Engineer: The binder covers a patch of strands and adjoining loops on a bacterial carboxypeptidase regulatory-like domain-containing protein.

The target sequence is: MIRALTRTTALAATLAAPLALAPVGAAWAHTPLFSCYDNGDGTVLCEAGFSDGSSASGVAVRVLGADGGVVQESTMDANSEFTFDKPDGDYSVMFDAGEGHQITVPAADIY

The starting minibinder is: DEERQQIKNQILLHSLRLEKLIEDFLNPPNPGDPEYYADVKKRAKRYISMISHNLEKLYELDQ

This is the structural model for those sequences.
């Protein structure tokens, strides 16, 4: 009869329900977006943003040469854009939002 | 997969930027400036072209 207080254990489940319903979901809609376009004049334009529509202004961007070395290091501007002169040889562009949020676009994908 | 997701992310980026461009065009910072309108036209054509290309790539991947 007192062992029927397994209902007390059931009451403990109600205390856990609010925590299970409150994941830190603010991070779920914040996917980095990055794309580069060949302007046709020897420069490349890169644009960025986040999936929630927020700005990527100030986020690090790097142009990497054929050996993987940094040719140019900058940040996205107030319009979430970055323009650079194509380096000689092969290259790639890395958008680095930190904490493993990195996107690298190879030159072959920039048209 | 990663390829499909990357194409979707590019479409999302260009769509968001096109939406912002349209909003700015409807309330322009420099009304009557032909250089501004030329830039808007150039950017809009680019976003539309890139979205269209990436949609075709997605369709081909889903075959």
């Amino acid at each position: 009869m007192i062992r029927a207080l397994t209902r007390t254990t059931a009451l403990a489940a109600t205390l856990a329900a609010p925590l299970a319903l409150a994941p830190v979901g603010a991070a779920w809609a914040h996917t980095p977006l990055f794309s580069c376009y060949d302007n046709g004049d020897g420069t490349v334009l890169c644009e960025a943003g986040f999936s929630d529509g927020s700005s990527a202004s100030g986020v690090a961007v790097r142009v990497l040469g054929a050996d993987g070395g940094v040719v140019q290091e900058s940040t996205m501007d107030a319009n979430s854009e970055f323009t650079f002169d194509k380096p000689d040889g092969d290259y790639s562009v890395m958008f680095d939002a930190g904490e493993g949020h990195q996107i690298t676009v190879p030159a072959a994908d920039i048209y | 997969d990663e390829e499909r997701q990357q194409i979707k992310n590019q479409i999302l980026l260009h769509s968001l930027r096109l939406e912002k461009l349209i909003e700015d065009f409807l309330n322009p910072p420099n009304p009557g400036d032909p250089e501004y309108y030329a830039d808007v036209k150039k950017r809009a054509k680019r976003y539309i072209s890139m979205i269209s290309h990436n949609l075709e790539k997605l369709y081909e991947l889903d075959q």

How do they meet?

Analyst: All structures and outcomes here are computed predictions, not measurements. The binder's first helix lies across target L33, F34 and S35 and reaches the acidic E47 and E81. Its second helix meets that same pair, plus target Y37 and Y111.

Engineer: Each step mutates the baseline, the best binder so far. What about H14Y, where the first-helix histidine hydrogen-bonds to target S35?

Analyst: Predicted affinity increases, making this the baseline. Tyrosine keeps the hydrogen bond and also packs against S35, so its larger ring probably fills the space better.

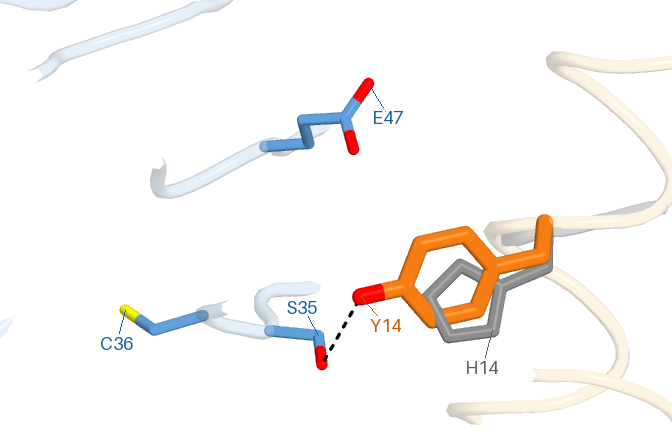
H14Y beside target S35 and E47, with the old side chain gray, the new one orange and target residues blue. Each close-up shows one of several predicted models, with close polar atoms joined by dashes; the text goes by what most predictions agree on, which may be fewer bonds.

Engineer: And N9T, L13Y, R46S and H53M? N9 touches target L33, and L13 covers target L33, F34, S35 and A48. On the second helix, R46 meets target Y37, L45 and E47, and H53 meets target Y111.

Analyst: The predicted loss is large, and no reliable bound arrangement emerges. Tyrosine may crowd the leucine's site, but any of the four could contribute.

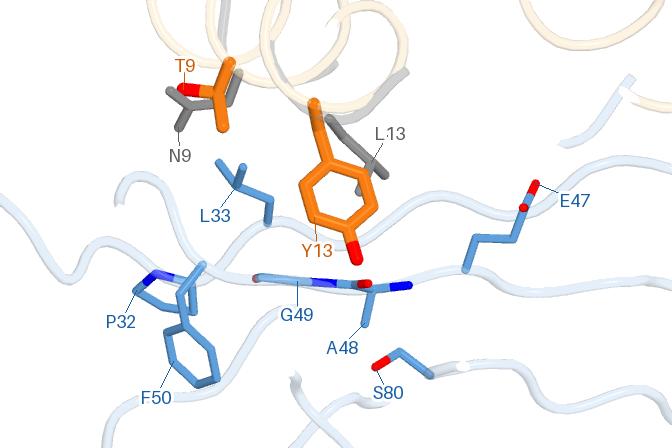
L13Y and N9T, overlaid on the earlier pose, near target L33 and A48.

Engineer: What of R17N with Y47N? R17 forms salt bridges with target E47 and E81 and hydrogen-bonds to the target backbone at A48 and N79. Binder Y47 packs against and hydrogen-bonds to target E47.

Analyst: Predicted affinity decreases sharply. N17 offers only a hydrogen bond to target E47, which N47 just grazes. Both asparagines seem too short to maintain the network.

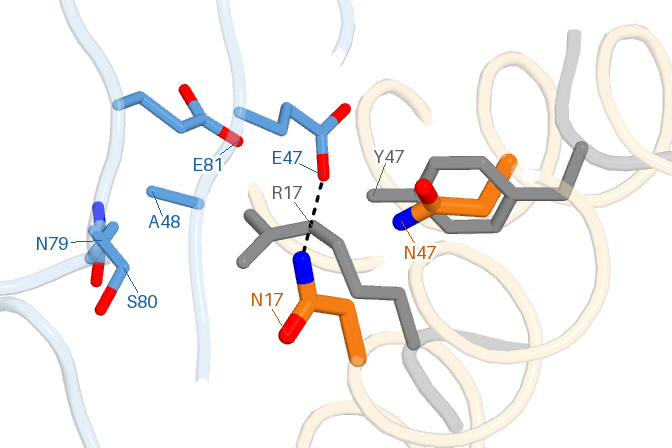
R17N and Y47N near target E47, N79 and E81.

Engineer: How about Q10N, R17K, R43K and E60D? Besides R17's network, Q10 hydrogen-bonds to target S35 and the F34 backbone, R43 pairs with target E81, and E60 has no stable contact.

Analyst: Predicted affinity is about unchanged, so the baseline stays. K17 keeps the backbone bonds without the salt bridges, while N10 and K43 hardly reach the target. Opposing effects may cancel.

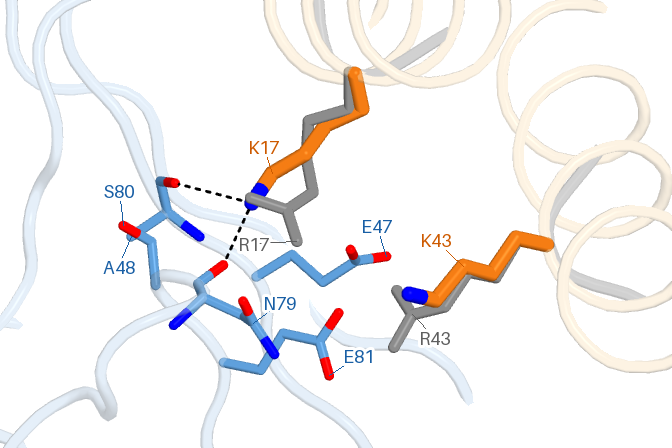
R17K and R43K near target E47, N79 and E81.

Engineer: And Q10N alone, replacing the glutamine bonded to target F34 and S35?

Analyst: A predicted gain, and it carries forward. N10 only brushes those residues, so contacts don't explain it. The other mutations in the previous step probably offset this benefit.

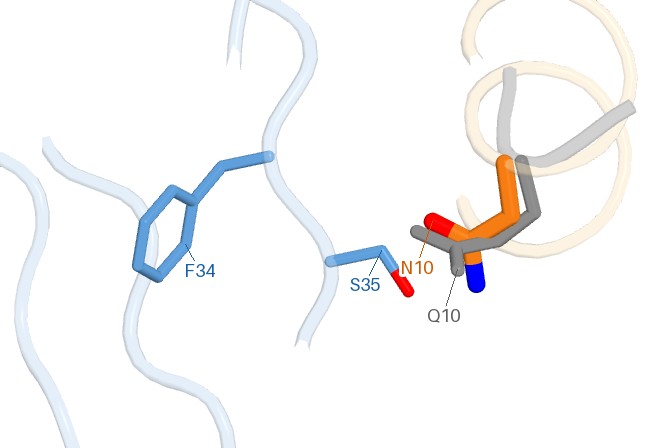
Q10N beside target F34 and S35.

Engineer: What do D1S, at the binder's tip, and S15T, in the first helix, do? Neither original residue has a steady target contact.

Analyst: They are expected to enhance affinity, and both join the baseline. The new residues don't engage the target either, leaving the cause unclear.

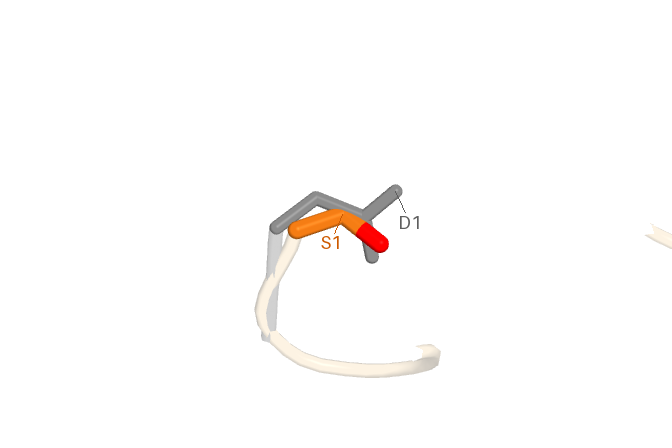
D1S, with no target residue close enough to show.

Engineer: And S49E, where the second-helix serine skims target Y111?

Analyst: The predicted effect is neutral, and it isn't kept. Glutamate skims target Y37 instead, suggesting a peripheral position.

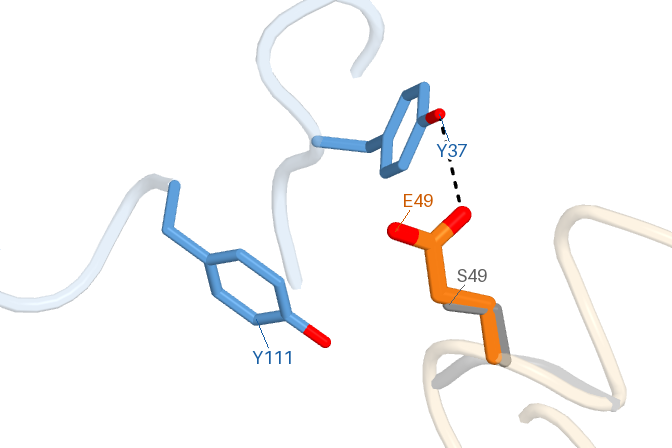
S49E near target Y37 and Y111.

Engineer: What about R43F, replacing the arginine paired with target E81?

Analyst: Predicted affinity decreases. Phenylalanine rests against target L45, but the salt bridge goes, and binder R46 loses its contacts with target L45 and E47. The new packing apparently cannot repay those losses.

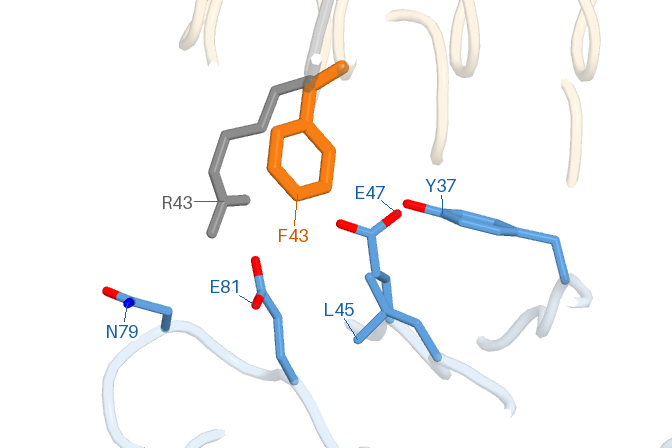
R43F near target L45, E47 and E81.

Engineer: Take N10L, L12H, L16K and H53F. L12 packs against target L33 and S51, and H53 against target Y111. N10 lightly touches target F34 and S35, as L16 does target L33, F50 and S51.

Analyst: The predicted effect is strongly negative. L10 meets target S35 and F53 retains target Y111, but H12 and K16 make no lasting contact, and binder L13 loses target L33, F34 and S35. Polar replacements may loosen this hydrophobic face.

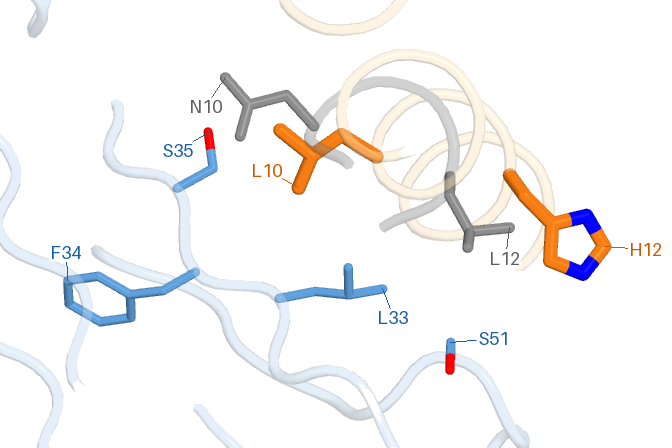
N10L and L12H near target L33, S35 and S51.

Engineer: And N9Q, Y14L, L16Q and R17L? N9 and, faintly, L16 touch target L33, Y14 bonds to target S35, and R17 bridges the acidic pair.

Analyst: This is expected to reduce affinity greatly. Q9 retains its packing and Q16 bonds to the target backbone at F50 and S51, but L14 loses target S35 and L17 merely packs against target E47. Losing the polar interactions at 14 and 17 is a plausible cause.

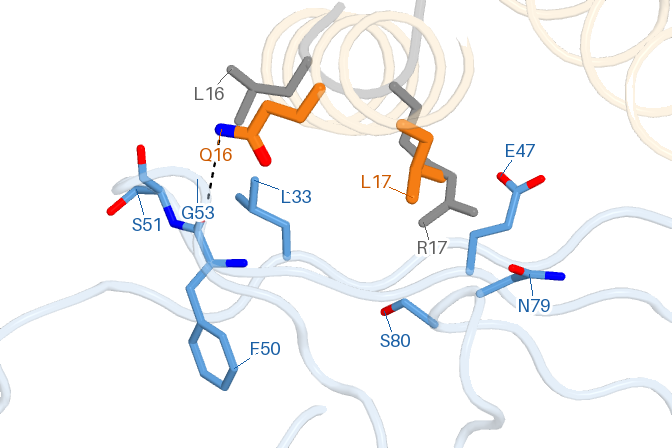
R17L and L16Q near target E47, F50 and S51.

Engineer: What about Y14L with Y47T? These tyrosines pack against and hydrogen-bond to target S35 and E47, respectively.

Analyst: A large predicted loss. L14 only grazes target Y37 and E47, and T47 has no steady partner. The smaller side chains probably lack the reach, though their effects can't be separated.

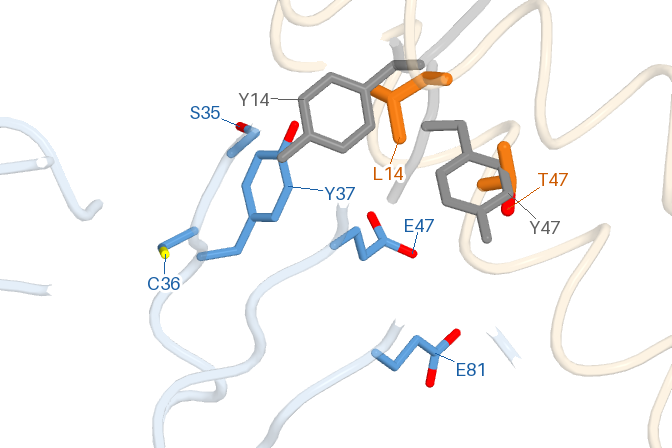
Y14L and Y47T near target S35, Y37 and E47.

Engineer: And L16V with Y47K? L16 brushes target L33, F50 and S51, while Y47 holds target E47.

Analyst: Predicted affinity decreases steeply. V16 is out of contact. K47 forms a salt bridge with target E47, but binder R46 loses its own, along with its packing on target L45. The two positive side chains may compete for one carboxylate.

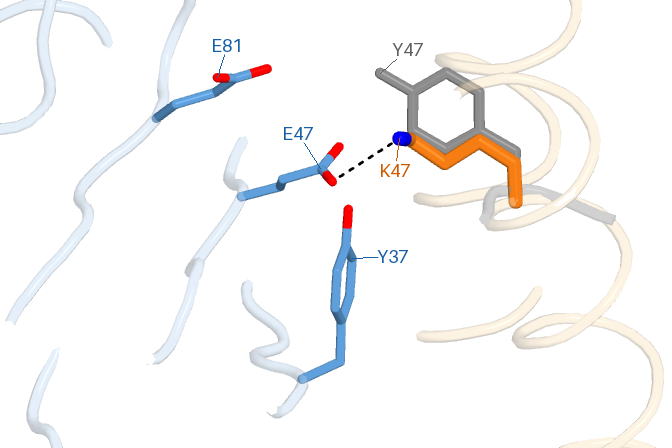
Y47K near target Y37, E47 and E81.

Engineer: What does L12F do, where leucine lies against target L33 and S51?

Analyst: Predicted affinity hardly moves, and leucine stays. Phenylalanine touches the same residues, so this site seems to accept either hydrophobic shape.

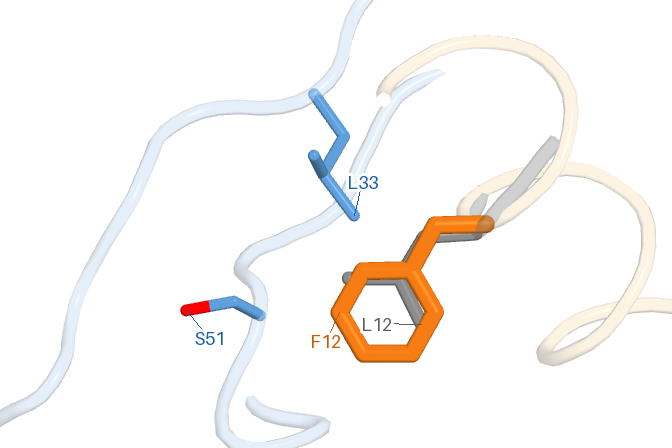
L12F beside target L33 and S51.

Engineer: How about E2A, P28A, S49E and K57L? P28 is in the connecting loop and the others are helical. Only S49 has even a light contact, with target Y111.

Analyst: The predicted effect is positive, and all four enter the baseline. E49 grazes target Y37 and the rest make no steady contact, so the interface offers no clear explanation. S49E alone is neutral, which points to the others or the combination.

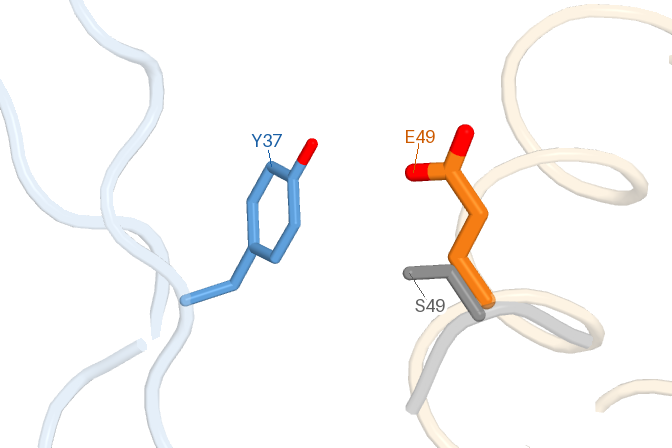
S49E beside target Y37.

Engineer: And R43M with E49L? R43 pairs with target E81, and E49 sits at the edge of target Y37.

Analyst: That gives a predicted loss. M43 scarcely reaches target Y37 and L49 has no partner. Binder R17 loses its bond to target A48, and R46 its packing on target L45. As with R43F, the missing salt bridge may matter.

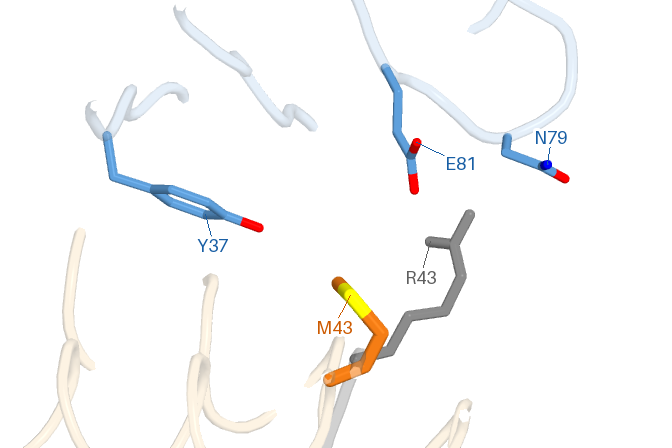
R43M near target Y37, N79 and E81.

Engineer: What about R46E? This arginine lies against target Y37 and L45 and pairs with target E47.

Analyst: It is expected to reduce affinity. Glutamate retains only target Y37. Although binder R43 picks up a salt bridge to target E47, a negative charge probably suits this acidic patch poorly.

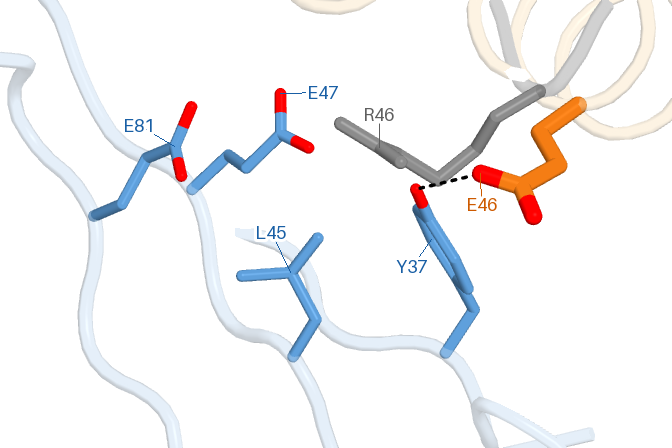
R46E near target Y37, L45 and E47.

Engineer: And N9V with R43T, whose original residues meet target L33 and E81, respectively?

Analyst: Predicted affinity decreases greatly. V9 still packs against target L33, but T43 loses contact and binder R46 slips off target L45. That resembles the R43F and R43M steps, though valine may add to the cost.

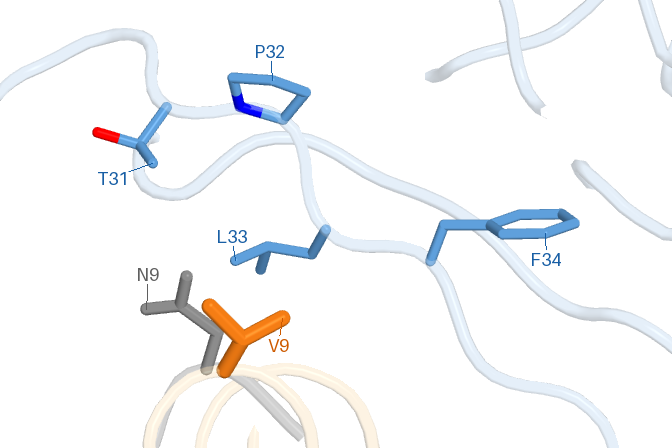
N9V near target T31, L33 and F34.

Engineer: Which design comes out best?

Analyst: The one carrying D1S, E2A, Q10N, H14Y, S15T, P28A, S49E and K57L. It shows a large predicted gain over the start, with a confidently modelled interface.

Its sequence is: SAERQQIKNNILLYTLRLEKLIEDFLNAPNPGDPEYYADVKKRAKRYIEMISHNLELLYELDQ

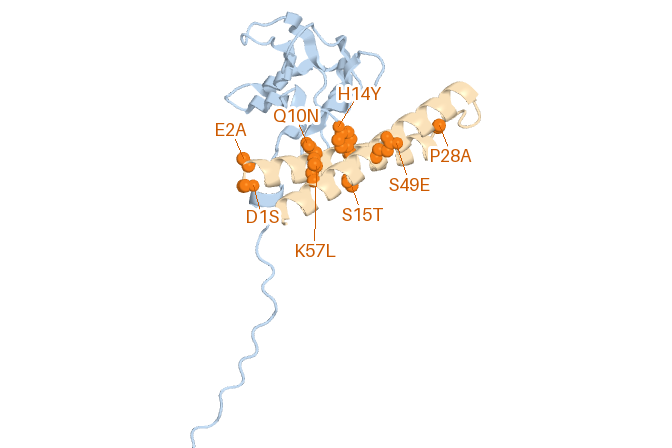
The final complex, with the target pale blue, the binder pale orange and mutated side chains as orange spheres.

Engineer: So what does this target want from a binder?

Analyst: The predictions favor a hydrophobic first-helix face over target L33 and S51, with leucine or phenylalanine at 12 and leucines at 13 and 16. Near target S35, single mutations support tyrosine at 14 and asparagine at 10.

Around target E47 and E81, they favor long side chains that donate hydrogen bonds: binder R17, R43, R46 and Y47. Lysines at 17 and 43 appear tolerable in one combination, possibly at a cost. Binder M50 and H53 cover target Y37 and Y111 between them. The evidence for positions 13, 16, 17, 47 and 53 comes from combined mutations, and for 50 from contacts alone.

The predictions argue against an acid at 46, uncharged residues at 17 or 43, smaller replacements for the tyrosines at 14 and 47, and polar residues on the leucine face. Even a new salt bridge, like that of lysine at 47, can accompany a predicted loss when a neighbor gives up its own.